# Mutations in an antibody Fv against a YCII-related protein

The target is a YCII-related domain-containing protein from Uliginosibacterium sp.

Target sequence: MKYYVIESHFEKPFETFGDIVPQHRAWLQAWYDKGVLLCSGPKSDKTGGMLVGRADDISAMQALIDGDPYHRNGLARYRIQEFDAVKKAAVLEAG

Starting antibody Fv: VH: EVQLQQSGAELVKAGASVKLSCPASGLTFTEHDFHWVKQRPEQGLEWIGRIGAKDGKTKFDPKFQGKATITADTSSNTAYLQLSSLTSEDTAVYYCARRYRLGLDYWGQGTTLTVSS VL: DIQMTQSSSSFSVSLGDRVTITCKATEDVLNYVAWYQQKPGSAPRLLISGADSLETGVPSRFSGSGSGKDYTLSITSLQTEDVATYYCQQNLLFSFTFGGGTKLEIK

Computed backbone of the complex, before any changes:
Amino acid sequence: MKYYVIESHFEKPFETFGDIVPQHRAWLQAWYDKGVLLCSGPKSDKTGGMLVGRADDISAMQALIDGDPYHRNGLARYRIQEFDAVKKAAVLEAG
Amino acid sequence: EVQLQQSGAELVKAGASVKLSCPASGLTFTEHDFHWVKQRPEQGLEWIGRIGAKDGKTKFDPKFQGKATITADTSSNTAYLQLSSLTSEDTAVYYCARRYRLGLDYWGQGTTLTVSS
Amino acid sequence: DIQMTQSSSSFSVSLGDRVTITCKATEDVLNYVAWYQQKPGSAPRLLISGADSLETGVPSRFSGSGSGKDYTLSITSLQTEDVATYYCQQNLLFSFTFGGGTKLEIK
């Protein structure tokens, strides 16, 4: 199990996203429910967002991200950073 | 243009091993995942497994655990499938394919493996 | 361990028909579904990804739909070149599984 920080960059102004916004939020919720995404939110500078997730390898995490409605519609691009969570809070142990 | 030029047909005796190759061109090899798919004569498609060329990590369908080994050589931009302890059940066409986003968008032409007694 | 079931192994069809091929997953696959076309002697061709996204170069008479466990490939106004075997595939979290295939045959 590897952990990932995923940084997104919006390719278009957020106000143009329209009904893709609720689709993205539904996609996030489905992956929260599966315990694969852990949290996400906008960056303070509003240029995109951050996601935190976990998966067996980067291929699995990349495949997940490729299903994001923002990405599928050309509205965001992503950078994925893998790390080993050698220390983590007890809540992450309980799936 | 992306090309997956698979190795030629193989005739191999039962009990032996074989290593099939899938050289890739027209892409940045380390940015992709490469998949292997089996198709027996007149049968459907079976996913064998994949390798992430970036980190070398593999995943397999449980039916192929212990039968198949998947590797990649970044110096030759080639993915490989090795099959061990061959039986007549291994007689099939083997495809390599590249994943792009949510699908396998480029496929090699397939390599026919015939396992003889 | 997600299984994909195509309930019909073959259809007898006529040119110009509307054809609907269904695929059922054993659990919600979150629209991580692809559809492939395969003709005898050739590698499969990706038609649809993400349940409904048409691949570049695929004729607009092909469409995909569905959600949850139930997914559909539709062909409007069937052409001779559409006579082939069609496979669905789930690709959720990189645990790929193909359906058994549905072969279209001319009446």

The site is largely helical. Target Trp27, Trp31, Ala60, Ala63 and Leu64 offer a nonpolar surface, accompanied by Ser59, the acidic Asp56, Asp57 and Asp66, and the basic Lys34 and Arg72. The light chain faces the tryptophans, and the heavy chain faces the acids.

Every structure and binding outcome here comes from computational prediction rather than measurement. Antibody residues are marked heavy or light and numbered sequentially along each chain. Each step mutates the running best, initially the starting design.

## Histidine in place of heavy Asp33

On the matter of heavy His33, predicted binding suffers greatly. The aspartate hydrogen-bonds to target Ser59, whereas the variant cannot be placed reliably. A bulkier ring may be unable to stand in for this compact acceptor.

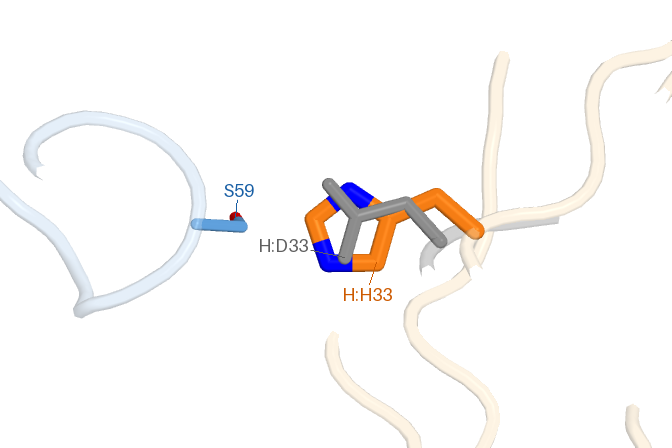
Histidine (orange) in place of heavy Asp33 (gray), with target Ser59 (blue). Only one of the repeated predictions is pictured each time, with dashes for its possible hydrogen bonds; the text follows the consensus of the predictions, so the two can differ.

## Glutamate in place of light Gly50

Against the running best, light Glu50 likely loses on binding by a wide margin. The glycine backbone hydrogen-bonds to target Arg72; glutamate instead lies against that arginine and forms a salt bridge. Heavy Leu102 meanwhile trades target Gly67 for Ala63, suggesting that the added side chain disturbs nearby packing despite its complementary charge.

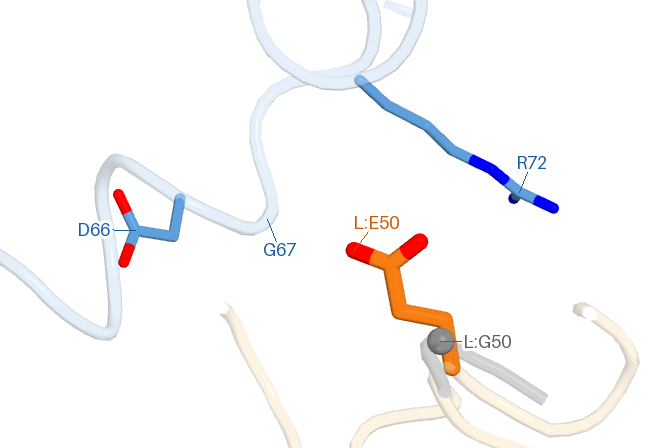
Glutamate in place of light Gly50, with target Asp66, Gly67 and Arg72.

## Glutamine in place of heavy Leu102, glycine in place of light Asp28

When you put heavy Gln102 and light Gly28 into the binder, predicted affinity falls. Glutamine keeps leucine's contact with target Asp66 and Gly67 but exchanges packing against Arg72 for a hydrogen bond. Glycine loses a faint contact with target Lys34. Reduced nonpolar packing or a more flexible loop could be responsible.

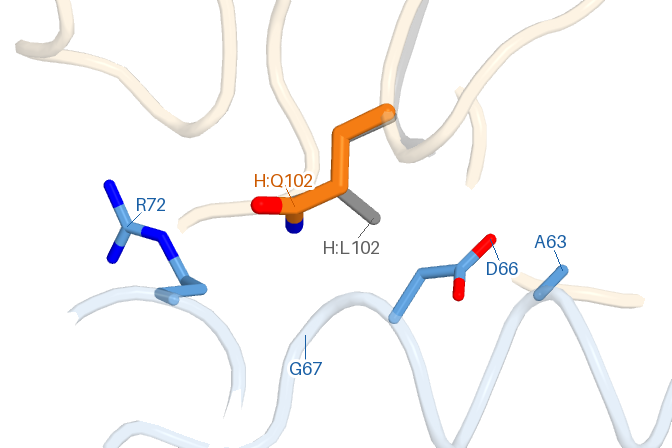
Glutamine in place of heavy Leu102, with target Ala63, Asp66, Gly67 and Arg72.

## Leucine in place of light Tyr32, glutamate in place of light Asp52

The computed outcome of light Leu32 and Glu52 is a large loss of engagement. The tyrosine hydrogen-bonds to target Trp27, Trp31 and the Leu64 backbone while resting against Trp31, Leu64 and Gly67; the aspartate pairs with target Arg72. The variant has no dependable pose. Leucine's lack of a ring and hydroxyl is a plausible cause, though the longer acid may contribute.

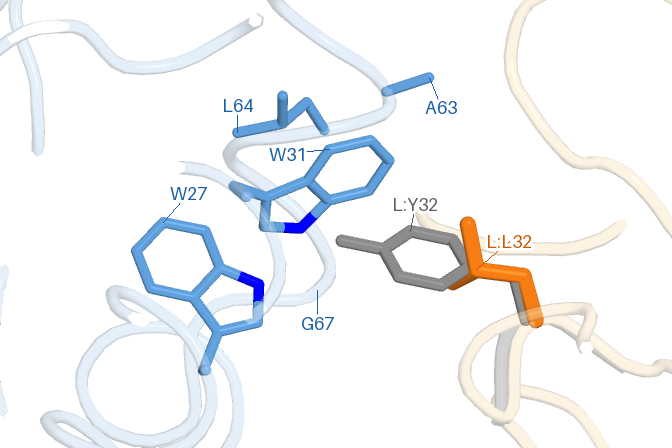
Leucine in place of light Tyr32, overlaid on the earlier pose, with target Trp27, Trp31 and Leu64.

## Asparagine in place of heavy Gly52, tyrosine in place of heavy Arg99

The modelled grip of the variant with heavy Asn52 and Tyr99 tightens, and it becomes the running best. Asparagine hydrogen-bonds to target Ser59, which glycine only grazes. Tyrosine hydrogen-bonds to target Asp66, replacing arginine's salt bridge there and its packing against Ala63. Heavy Arg101 stops packing against target Asp66, and a like-charge approach between heavy Asp55 and target Glu82 disappears. Neither mutation can be credited alone.

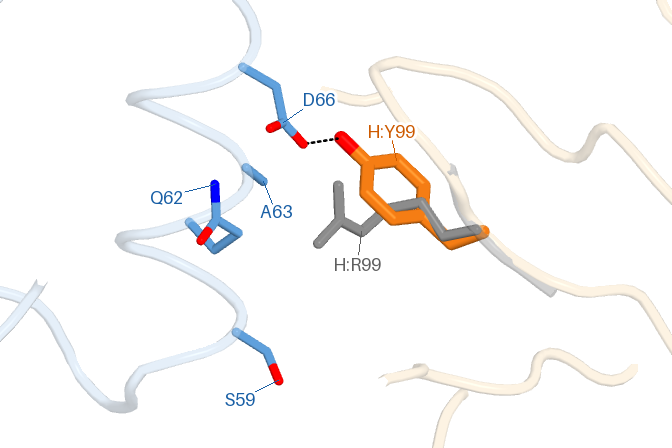
Tyrosine in place of heavy Arg99, with target Ser59, Ala63 and Asp66.

## Phenylalanine in place of heavy Leu102

With heavy Phe102, predicted binding suffers severely. Leucine fits against target Asp66, Gly67 and Arg72, but the variant finds no convincing placement. Both side chains are nonpolar, so size or shape is the probable obstacle.

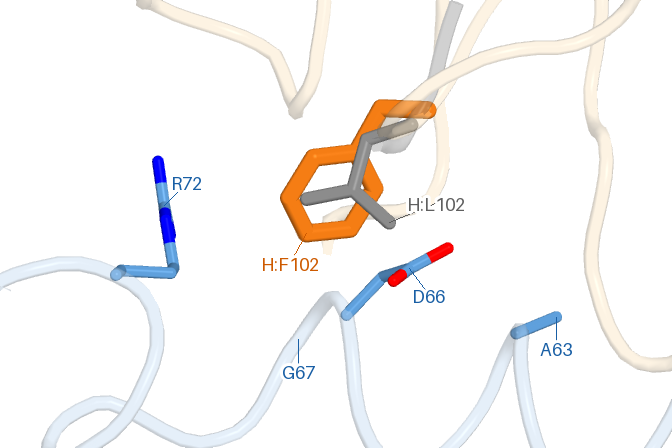
Phenylalanine in place of heavy Leu102, with target Asp66, Gly67 and Arg72.

## Tryptophan in place of heavy Asp55

Against the running best, heavy Trp55 likely ties on binding and is not kept. Both residues merely brush target Ile58, so the large ring apparently finds little surface to bury.

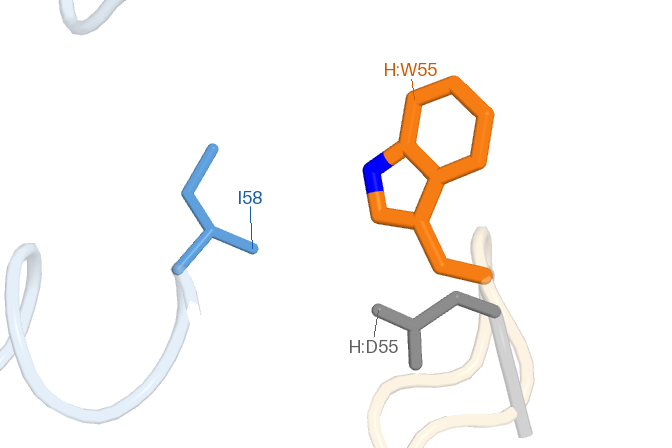
Tryptophan in place of heavy Asp55, with target Ile58.

## Tyrosine in place of heavy Lys57

When you put heavy Tyr57 into the binder, expected affinity holds. Lysine only skims target Lys2, Asp57 and Glu82, whereas tyrosine lies against Asp56 and Asp57. That gain may be offset as heavy Asp33 nears the like-charged target Asp57 and light Leu93 leaves target Val36. Lysine stays.

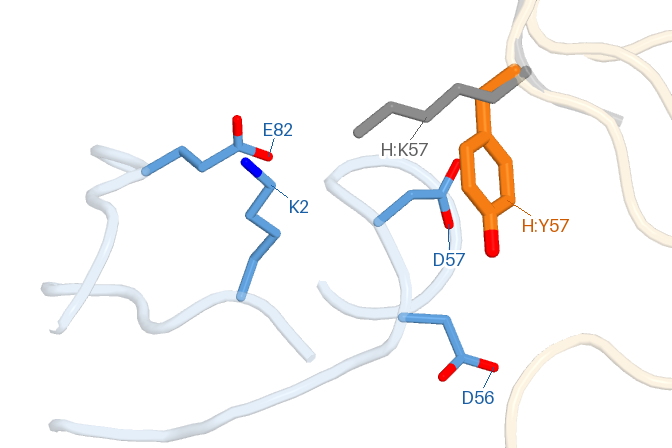
Tyrosine in place of heavy Lys57, with target Lys2, Asp56, Asp57 and Glu82.

## Glycine in place of heavy Asp33, valine in place of heavy Tyr99

The predicted outcome of heavy Gly33 and Val99 is a large loss of engagement. Neither can reproduce the side-chain hydrogen bonds to target Ser59 and Asp66, which may explain why no trustworthy complex emerges.

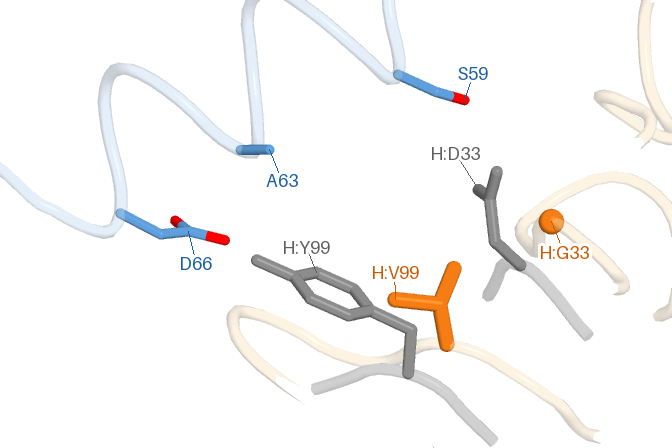
Glycine in place of heavy Asp33 and valine in place of heavy Tyr99, with target Ser59, Ala63 and Asp66.

## Serine in place of light Tyr32, phenylalanine in place of light Leu93

The computed grip of the variant with light Ser32 and Phe93 loosens sharply. Tyrosine's network shrinks to a glancing contact with target Trp27. Phenylalanine meets target Ala30, Trp31 and Lys34, where leucine covers Trp31, Val36 and Ala60. The antibody shifts, bringing light Leu30 and Leu92 onto target Trp27 but parting heavy Lys59 and Tyr99 from target Asp56 and Asp66. Serine may be too short to anchor the original pose.

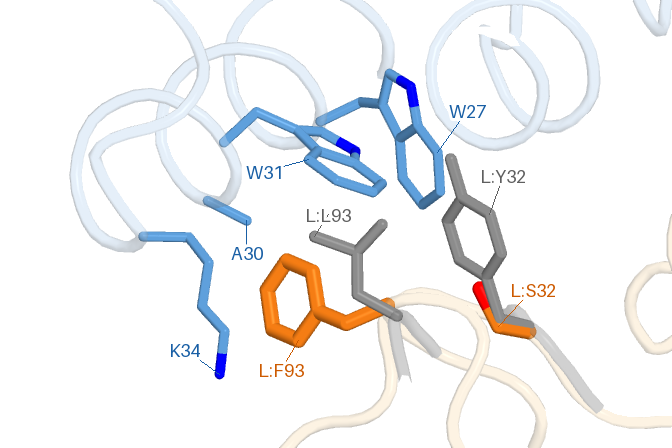
Serine in place of light Tyr32 and phenylalanine in place of light Leu93, with the old binder overlaid on the new pose beside target Trp27, Ala30, Trp31 and Lys34.

## Arginine in place of heavy Lys59, leucine in place of heavy Tyr99

On the matter of heavy Arg59 and Leu99, predicted binding suffers greatly. Arginine extends lysine's salt bridge with target Asp56 to Asp57, but leucine loses the bond to target Asp66 and makes no lasting contact. Light Tyr32 also gives up its bond to target Trp27 and its packing against Leu64, engaging Ala63 instead. The losses apparently outweigh the extra charge pairing.

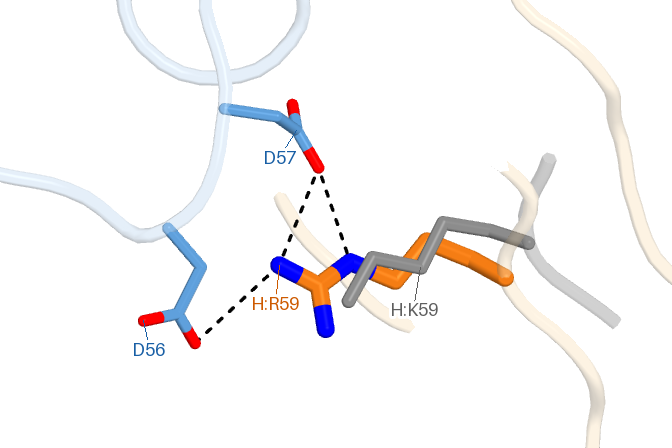
Arginine in place of heavy Lys59, with target Asp56 and Asp57.

## Leucine in place of heavy Tyr99, tryptophan in place of light Tyr32

Against the running best, heavy Leu99 with light Trp32 likely loses badly on binding. The original tyrosines bond to target Asp66 and to the Trp27 and Trp31 patch, respectively. Both hydroxyls are removed, but with no reliable pose the damage cannot be traced to either mutation.

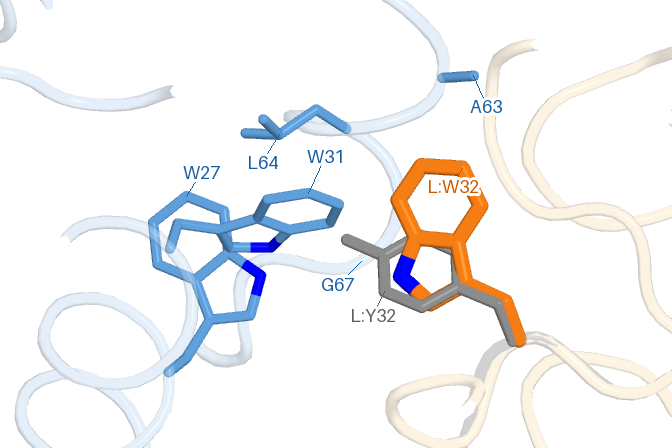
Tryptophan in place of light Tyr32, overlaid on the earlier pose, with target Trp27, Trp31 and Leu64.

## Valine in place of light Leu30, methionine in place of light Leu92

When you put light Val30 and Met92 into the binder, predicted affinity rises, and both are carried forward. Valine retains target Ala30 while releasing Trp31 and Lys34. Methionine keeps target Trp31 and adds Lys34, which also gains a backbone hydrogen bond from light Asp28. A shorter side chain paired with a longer, flexible one may share this surface better.

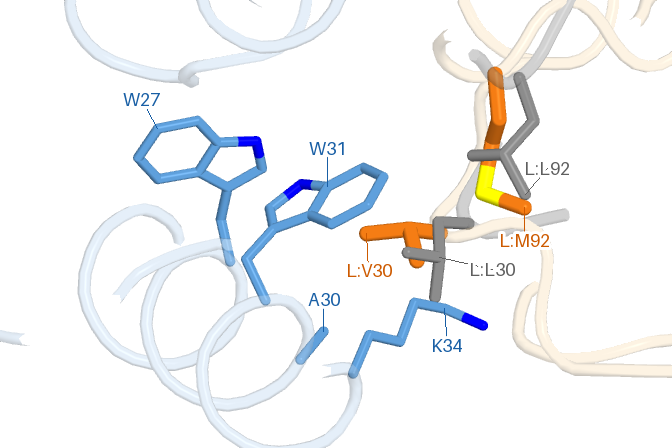
Valine in place of light Leu30 and methionine in place of light Leu92, with target Ala30, Trp31 and Lys34.

## Threonine in place of light Val30

The modelled outcome of light Thr30 is a loss of engagement. Valine sits against target Ala30, while threonine only grazes Ala30 and Lys34. Heavy Leu102 also loses target Arg72, although heavy Arg101 gains target His71. Since valine and threonine are similar in shape, polarity is the likely cost.

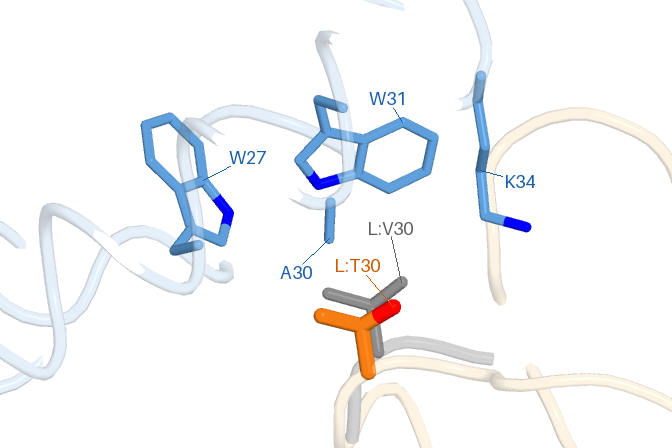
Threonine in place of light Val30, with target Ala30 and Lys34.

## Phenylalanine in place of light Leu93, histidine in place of light Phe94

The predicted grip of the variant with light Phe93 and His94 neither tightens nor loosens, so the running best stands. Light Phe93 keeps target Trp31 and Val36 but drops Ala60 and Leu64, and histidine gives up the old ring's contact with target Ala60. These thinner contacts do not explain the tie. Tolerance of light Phe93 here does point to light Ser32 as the main problem in their earlier pairing.

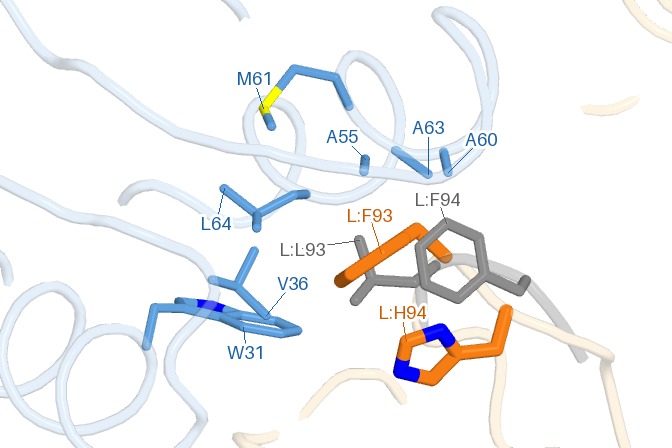
Phenylalanine in place of light Leu93 and histidine in place of light Phe94, with target Trp31, Val36, Ala60 and Leu64.

## Leucine in place of heavy Asn52, histidine in place of heavy Tyr99

With heavy Leu52 and His99, computed binding suffers. Leucine touches target Ser59 without asparagine's hydrogen bond, and histidine does not maintain tyrosine's bond to target Asp66. Light Phe94 also leaves target Ala60. Packing seems a poor substitute for these polar links.

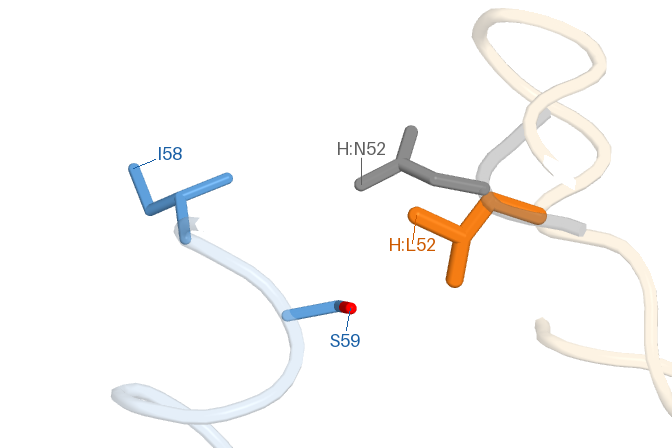
Leucine in place of heavy Asn52, with target Ile58 and Ser59.

## Leucine in place of light Phe94

Against the running best, light Leu94 likely wins on binding and is kept. Phenylalanine rests on target Ala60, whereas leucine settles against Ser59 and Ala63. The smaller, branched side chain probably follows this helix surface more closely.

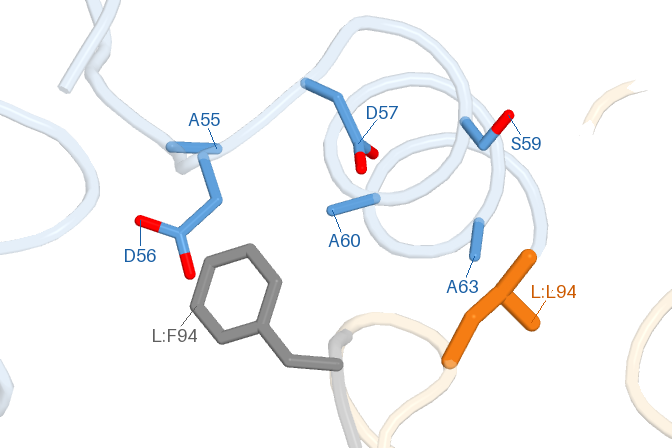
Leucine in place of light Phe94, with target Ser59, Ala60 and Ala63.

## Arginine in place of heavy Tyr99, lysine in place of heavy Arg101

When you put heavy Arg99 and Lys101 into the binder, predicted affinity holds, and neither is adopted. Arginine replaces the hydrogen bond to target Asp66 with a salt bridge, and lysine lies against that aspartate, which its predecessor only skims. Possibly offsetting this, heavy Leu102 loses target Arg72 and light Tyr32 loses its bond to target Trp31.

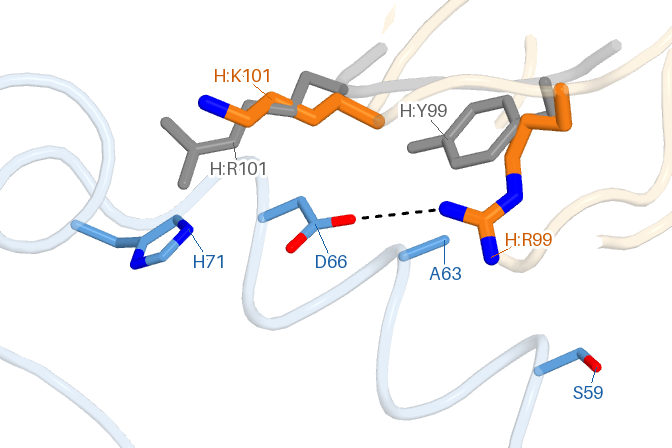
Arginine in place of heavy Tyr99 and lysine in place of heavy Arg101, with target Ala63, Asp66 and His71.

## The resulting design

The best design carries heavy Asn52 and Tyr99 with light Val30, Met92 and Leu94. It is predicted to bind far better than the start, and its interface is modelled with confidence.

Final sequence: VH: EVQLQQSGAELVKAGASVKLSCPASGLTFTEHDFHWVKQRPEQGLEWIGRINAKDGKTKFDPKFQGKATITADTSSNTAYLQLSSLTSEDTAVYYCARYYRLGLDYWGQGTTLTVSS VL: DIQMTQSSSSFSVSLGDRVTITCKATEDVVNYVAWYQQKPGSAPRLLISGADSLETGVPSRFSGSGSGKDYTLSITSLQTEDVATYYCQQNMLLSFTFGGGTKLEIK

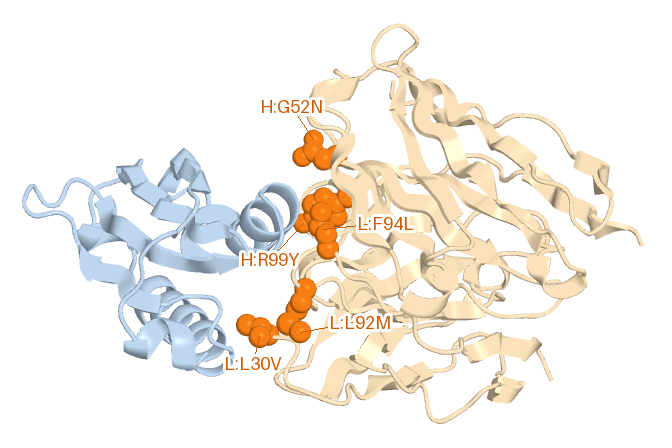
The final complex, with the target pale blue, the binder pale orange and side chains that differ from the start as orange spheres.

## What this target wants from a binder

Around target Trp27 and Trp31, the predictions favor light Tyr32, which combines ring packing with hydrogen bonding. Aliphatic side chains at light 30, 92, 93 and 94 cover the neighboring surface, with valine, methionine, leucine and leucine the best combination tried.

The polar residues favor partners that reach them: heavy Asp33 and Asn52 for target Ser59, and tyrosine or arginine at heavy 99 for target Asp66. The best model also pairs heavy Arg50 and Lys59 with target Asp57 and Asp56, and light Glu27 and Asp52 with target Lys34 and Arg72. Beside that arginine, light Gly50 and heavy Leu102 are preferred.

The predictions discourage histidine at heavy 33, phenylalanine at heavy 102, glutamate at light 50 and threonine at light 30. Every variant that replaces light Tyr32, or puts valine, leucine or histidine at heavy 99, also fares worse, though each carries a second mutation. Aromatic rings at heavy 55 and 57 bring no predicted gain, and an added salt bridge does not appear to compensate for disturbing the existing fit.